A nanobody against a Cardiobacterium plasmid stabilisation system protein

The starting design is a 114-residue nanobody that lies against a helical stretch and neighbouring loops of its target, a plasmid stabilisation system protein from Cardiobacterium. The structures are computed, so every effect on binding is a prediction rather than a measurement.

Target: MYRIRWRNLATAALEDIAAYIAEDNYYAAMRMVGKIRSATDNMIAFMPWMFPADDNRPDLRICTLARPYLIYYRILEDEYTVEIIDIIHAARGSKR

Starting design: QVQLVESGGGLVQAGGSLRLSCAASGSISGADAVGWYRQAPGKQRELVAAIINGRTTYYADSVKGRFTLSRDNAKNTVYLQMNSLKPEDTAVYYCNVFDDGEYWGQGTQVTVSS

Structure prediction before any mutation:
Amino acid sequence: MYRIRWRNLATAALEDIAAYIAEDNYYAAMRMVGKIRSATDNMIAFMPWMFPADDNRPDLRICTLARPYLIYYRILEDEYTVEIIDIIHAARGSKR
Amino acid sequence: QVQLVESGGGLVQAGGSLRLSCAASGSISGADAVGWYRQAPGKQRELVAAIINGRTTYYADSVKGRFTLSRDNAKNTVYLQMNSLKPEDTAVYYCNVFDDGEYWGQGTQVTVSS
Repeated sequence: MYRIRWRNLATAALEDIAAYIAEDNYYAAMRMVGKIRSATDNMIAFMPWMFPADDNRPDLRICTLARPYLIYYRILEDEYTVEIIDIIHAARGSKR
Repeated sequence: QVQLVESGGGLVQAGGSLRLSCAASGSISGADAVGWYRQAPGKQRELVAAIINGRTTYYADSVKGRFTLSRDNAKNTVYLQMNSLKPEDTAVYYCNVFDDGEYWGQGTQVTVSS
């Protein structure tokens, strides 16, 4: 299983997502945070190569398990590590 | 919300077979992922097999060729066919679904005796 490392941008994005959803529904915010973290820790960590590469940046991959949010990550194979780069809402994610 | 109930676990001799079932309380045909995890005592939970976006199937290296993941959308049920079982396969097996949220079953015990 790959080690998961979160970049500061991704950590901040997750916090912003949680705060945004929590304005309307705290339980929904916690459920989305849990879904995003489980997608990284329980799916990407085991099968990082199974999600498609980004067309513009083939070194980045996009996990879609937490729609509407896209989880951008890269594989540092020599470190056996997945680096979580950013989390972007699909409606706004066309240029990341 | 979707509730998941696992069944089909038990005690089996090495070399034997079991089929695990995971019954979902609602449709899982549109789920982003469905799969099985396992956790042996004192170990981290590990992904055993998963179907991603209804098309791509992952298997852990330790189970490839022995385990087959499938689903029956009409019955809202996910199956794990486990053949050529080894003592190392002894664990609690959990069903997992990624859909509008993430859902877990309570687990079913599989014990493989030598």

Numbering is sequential along each chain and follows no antibody scheme. The binder's Phe98, in CDR3, rests among target Lys35, Ser38, Ala39, Met43 and Leu65. Its framework residues Glu46 and Leu47, with Ile52 and Tyr58 of CDR2, cover the target's hydrophobic Phe46 and Met47. Binder Tyr37 hydrogen-bonds to the backbone of target Asn42, and binder Asp32 forms a salt bridge with target Arg67. Each variant carries substitutions in the parent sequence, meaning the best binder so far.

1. Would you expect Tyr58 to Thr, with Gly101 to Ser in CDR3, to loosen the binder's hold? Yes, the predicted hold is far looser. Tyr58 lay against target Met47 and Gly101 grazed target Lys35, but the variant has no reliable placement. Losing the ring may matter, since aromatic faces pair well with methionine.

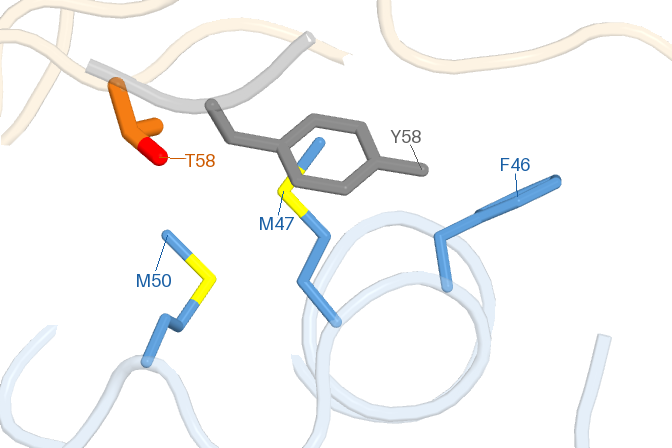
Tyr58 to Thr near target Phe46, Met47 and Met50, with the old side chain gray, the new one orange and target residues blue. Throughout, dashed lines are the polar contacts of just the one model drawn; a bond that most other predictions lack is treated as absent in the text.

2. With Asp32 to Phe in CDR1, Tyr58 to Leu, and Asp100 to Trp in CDR3, is binding tightened or loosened? Greatly loosened, by prediction, and no convincing pose emerges. The ring at 58 goes, along with acids facing target Arg67 and Lys35, and any of these losses could be responsible.

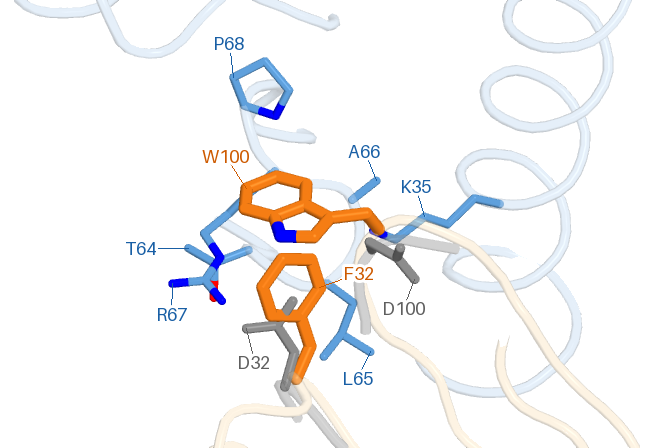
Asp32 to Phe and Asp100 to Trp, laid onto the earlier pose, near target Lys35, Leu65 and Arg67.

3. Suppose you could order the variant with Tyr58 to Met, Phe98 to Tyr and Gly101 to Gln: would it bind better or worse? Far worse, in the model, with its position uncertain. Position 58 again loses its ring, though a hydroxyl at 98 might also sit poorly near target Met43 and Leu65.

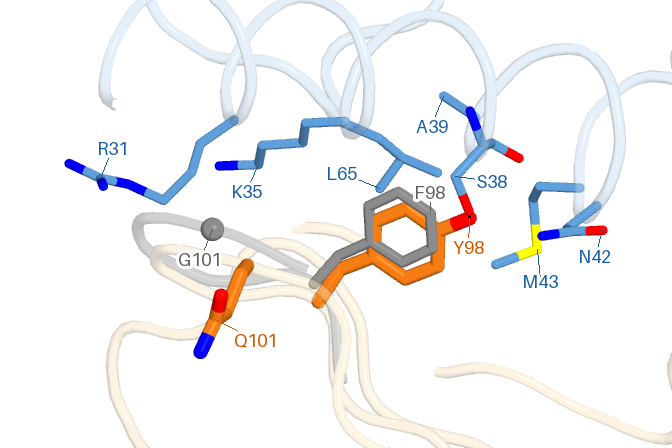
Phe98 to Tyr and Gly101 to Gln near target Arg31, Lys35, Met43 and Leu65.

4. Is the variant with Thr56 to Ser in CDR2 and Phe98 to Trp a poorer binder? No, it is predicted to be better, and it becomes the parent sequence. Trp98 keeps the phenylalanine's neighbours, and position 56 still only brushes target Met50. Binder Asp100 gains a backbone hydrogen bond to target Lys35, while binder Asp32 leaves target Leu65. The broader ring plausibly fills the site more fully, but neither substitution is tested alone.

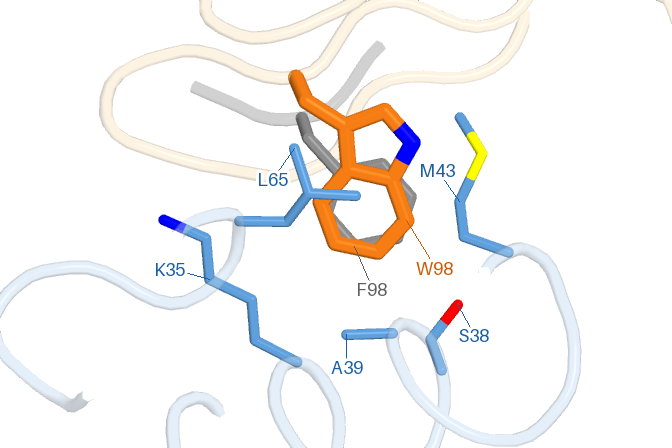
Phe98 to Trp among target Lys35, Ser38, Ala39, Met43 and Leu65.

5. Would you expect Ser56 to Asp, Tyr58 to Phe and Asn96 to Asp in CDR3 to loosen the hold? No, the computed hold is about the same, and the parent sequence stays. Positions 56 and 96 remain at the fringe. Tyr58 now meets target Met47 and Trp49 in the parent sequence, and Phe58 retains Met47, suggesting that the hydroxyl is dispensable.

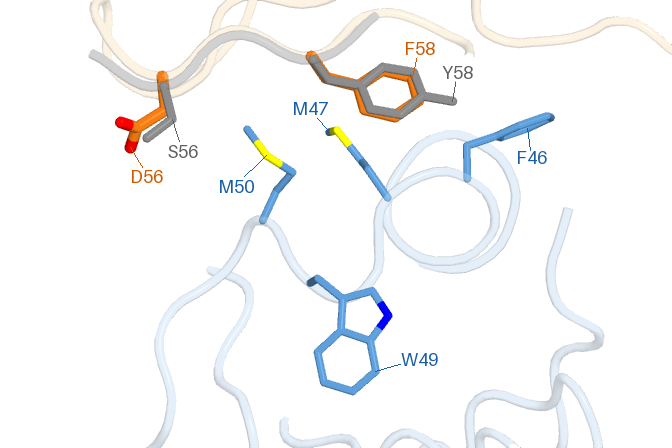
Tyr58 to Phe and Ser56 to Asp near target Met47, Trp49 and Met50.

6. With Ala33 to Thr in CDR1 and Tyr58 to Lys, is binding tightened or loosened? Much loosened, by the look of the model, which cannot place the variant with confidence. Lysine brings a charge where a ring met target Met47 and Trp49, probably a poor exchange. Threonine's extra bulk near target Met43 may contribute.

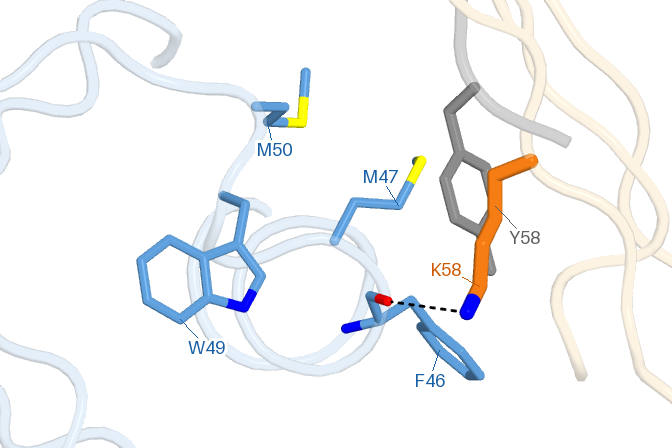
Tyr58 to Lys beside target Phe46, Met47, Trp49 and Met50.

7. If you ordered Ile52 to Val, Tyr58 to Trp and Glu102 to Val in CDR3, would binding be better or worse? Better: predicted binding improves, and all three are carried forward. Val52 stays against target Met47, while Trp58 leaves target Trp49 and spans Phe46, Met47 and Met50, a greasy surface suited to a large ring. Val102 trades a hydrogen bond to target Ser38 for close contact with it and Lys35.

Elsewhere, binder Asp32 and Asp100 gain salt bridges to target Lys35 and Arg31 respectively, and binder Ala50 reaches target Met43. Binder Asp99 loses a salt bridge to target Arg67, and Asp100 its backbone hydrogen bond. No single substitution can claim the gain.

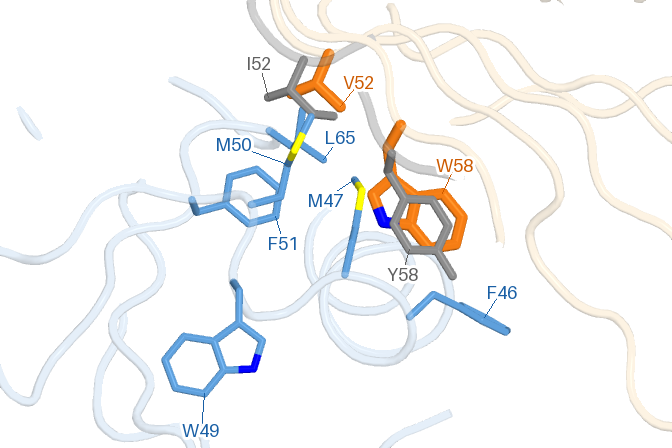
Tyr58 to Trp and Ile52 to Val near target Phe46, Met47 and Met50.

8. Is the Thr57 to Ile variant a poorer binder than the parent sequence? No, it is modelled as equivalent, and is not kept. Either side chain at this CDR2 position only skims target Met50, so the added hydrophobic surface apparently has little to cover.

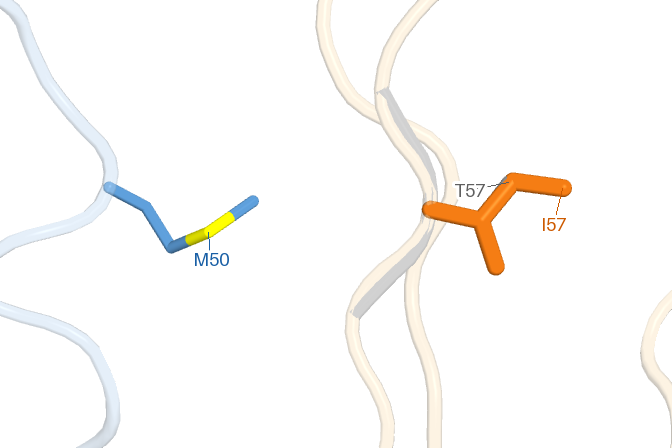
Thr57 to Ile beside target Met50.

9. Would you expect Ala33 to Val, Asp100 to Glu and Tyr103 to Trp in CDR3 to loosen the hold? Yes, the predicted hold loosens. Val33 presses more closely on target Met43 and Leu65, but binder Ala50 loses its contact with that methionine. Glu100 keeps the charge yet loses the salt bridge to target Arg31, which suggests that length matters. Trp103 finds no lasting partner.

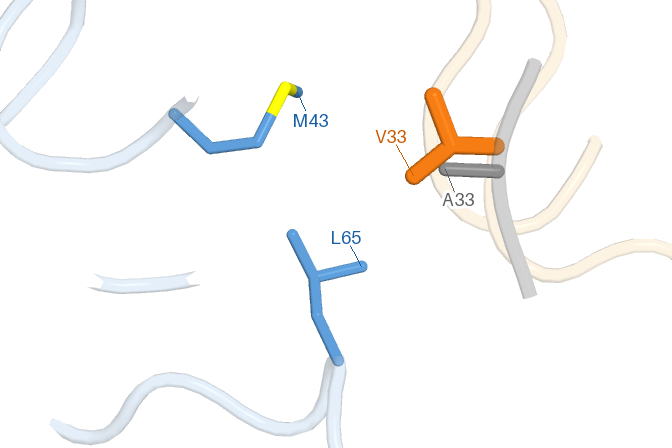
Ala33 to Val beside target Met43 and Leu65.

10. With Ala33 to Tyr, Val52 to Ala and Thr57 to Leu, is binding tightened or loosened? Sharply loosened, as computed. Tyr33 reaches target Met43, Met47 and Met50, but Ala52 gives up target Met47, Leu57 has no stable contact, and the binder shifts. Despite some new contacts, binder Tyr37 and Glu46 no longer rest on target Asn42 and Phe46 respectively. The large tyrosine may push the binder out of its seat.

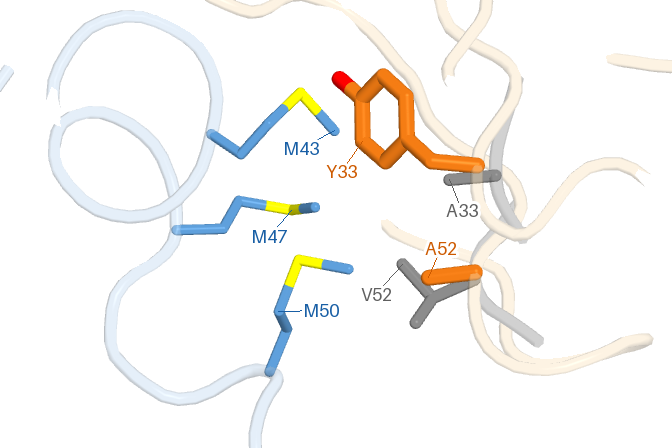
Ala33 to Tyr and Val52 to Ala near target Met43, Met47 and Met50, with the old binder laid onto the new pose.

11. Before ordering Ala50 to Pro in CDR2, would you bet on better or worse binding? Better: predicted binding improves, and proline joins the parent sequence. Alanine touched target Met43, whereas proline also reaches Met47, and binder Asp32 regains target Leu65. This substitution stands alone and earns the credit, probably because its compact nonpolar ring fits against both methionines.

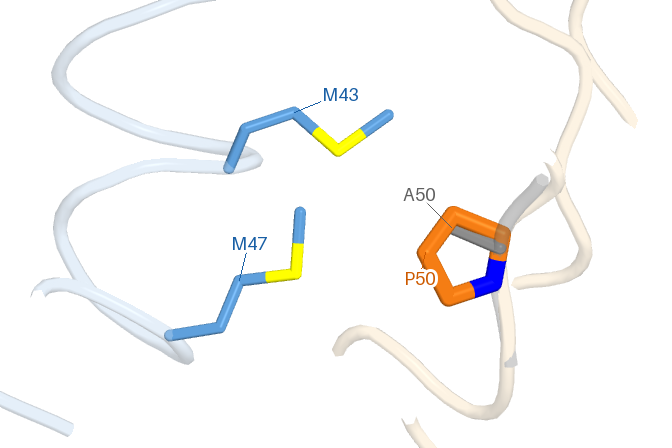
Ala50 to Pro beside target Met43 and Met47.

12. Is the Gly101 to Arg variant a poorer binder? Yes, far poorer in prediction. Glycine scarcely met target Arg31 and Lys35, whereas arginine lies against Arg31, putting positive charges together. Repulsion is a likely cause, perhaps alongside crowding or the loss of glycine's flexibility.

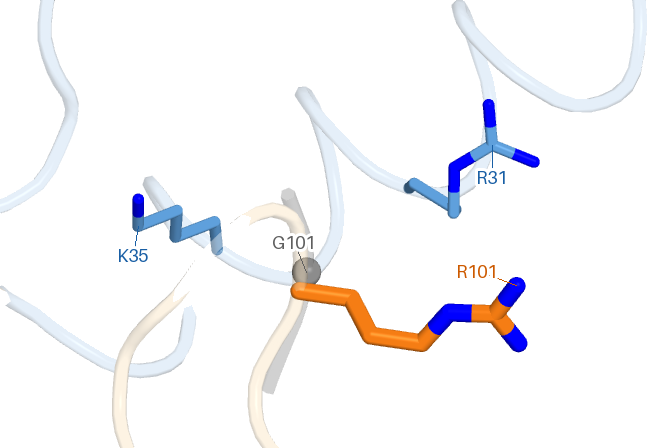
Gly101 to Arg near target Arg31 and Lys35.

13. Would you expect Trp98 to Lys and Asp99 to Glu to loosen the hold? Yes, the modelled hold is far weaker, and no dependable pose remains. Lysine replaces the central ring with a positive charge near target Lys35, Met43 and Leu65, plausibly unwelcome company. Glu99 might also disturb the backbone hydrogen bond that Asp99 made to target Lys35.

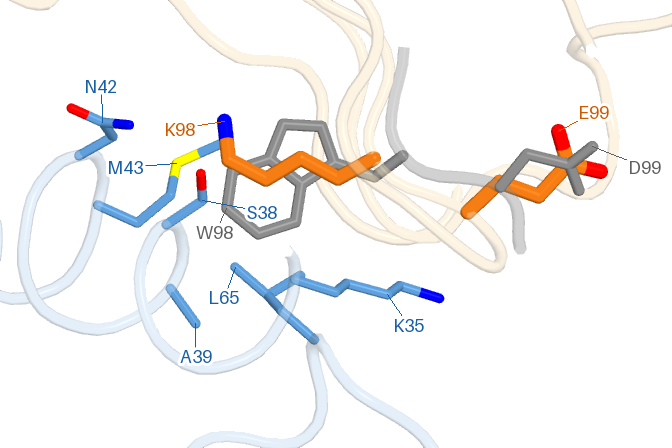
Trp98 to Lys and Asp99 to Glu, laid onto the earlier pose, near target Lys35, Met43 and Leu65.

14. With Trp98 to Val and Tyr103 to Asp, is binding tightened or loosened? Seemingly neither, by prediction, so the parent sequence stays. Val98 retains only target Lys35, but Asp103 forms a salt bridge with target Arg31, which tyrosine hardly reached. Binder Gln1 and Gly30 gain hydrogen bonds to target Tyr27 and Arg67 respectively, and binder Asp32 settles against that arginine. These gains may offset the missing ring.

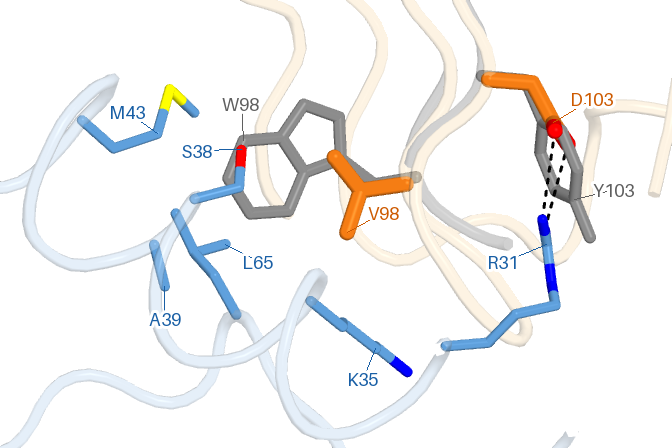
Trp98 to Val and Tyr103 to Asp near target Arg31, Lys35, Met43 and Leu65.

15. Would ordering Gly101 to Gln with Tyr103 to Leu get you a better or a worse binder? Worse: predicted binding drops. Gln101 leans on target Arg31, while Leu103 loses tyrosine's faint contact with it. Glutamine is neutral, so bulk alone may be unwelcome at 101, though the leucine could share the blame.

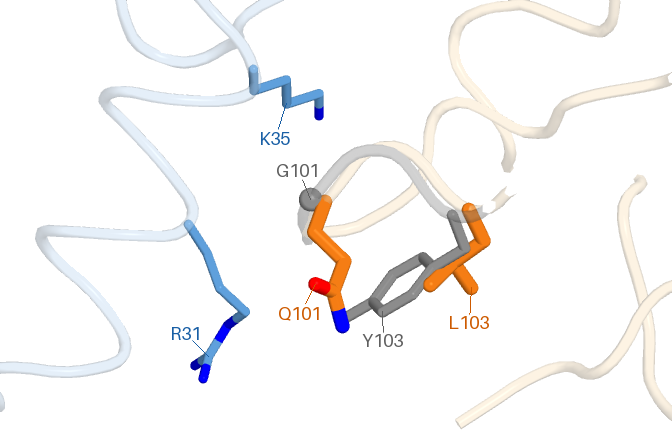
Gly101 to Gln and Tyr103 to Leu near target Arg31 and Lys35.

16. Is the variant with Ala33 to Leu and Asp100 to Phe a poorer binder? Yes, it is predicted to be far poorer, with no trustworthy placement. Phenylalanine cannot replace the salt bridge to target Arg31, and leucine may crowd target Met43 and Leu65, which alanine only grazed.

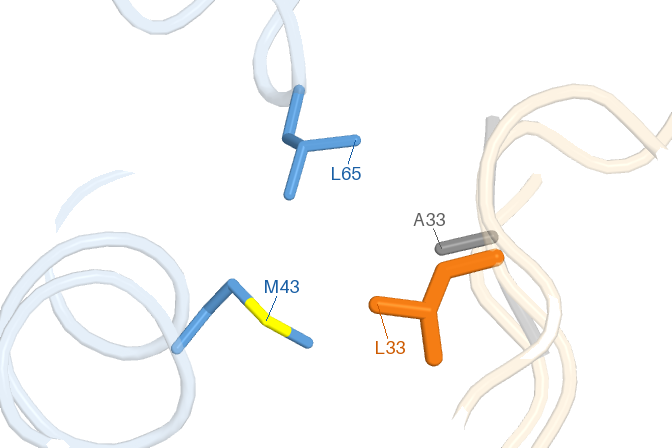
Ala33 to Leu beside target Met43 and Leu65.

The best design is variant 11, predicted to bind far better than the start. It carries Ala50 to Pro, Ile52 to Val, Thr56 to Ser, Tyr58 to Trp, Phe98 to Trp and Glu102 to Val, and its interface is modelled with confidence.

Final design: QVQLVESGGGLVQAGGSLRLSCAASGSISGADAVGWYRQAPGKQRELVAPIVNGRSTWYADSVKGRFTLSRDNAKNTVYLQMNSLKPEDTAVYYCNVWDDGVYWGQGTQVTVSS

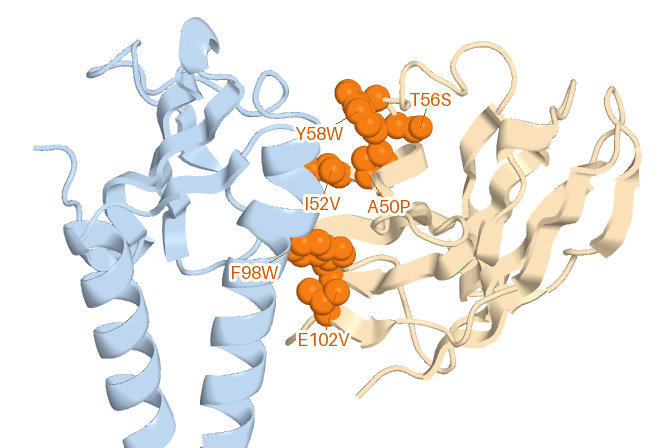
The whole final complex, with the target pale blue, the binder pale orange and side chains that differ from the start as orange spheres.

So what does this target want? The predictions favor nonpolar cover for its Met43, Phe46, Met47 and Met50, supplied by binder Leu47, Pro50 and an aromatic ring at 58, with Glu46 alongside. They favor tryptophan at binder position 98, although valine is tolerated when Asp103 accompanies it. Binder Tyr37, Asp99 and Val102 line the target helix, while the binder's acids at 32 and 100 pair with target Lys35, Arg67 and Arg31.

The predictions also favor keeping binder Ala33 and Gly101 small. Every variant that enlarges either, removes the ring at 58 or replaces Asp100 fares worse, though mostly with other substitutions present. Positive charge looks best avoided at binder positions 58 and 98, and most clearly at 101, beside target Arg31.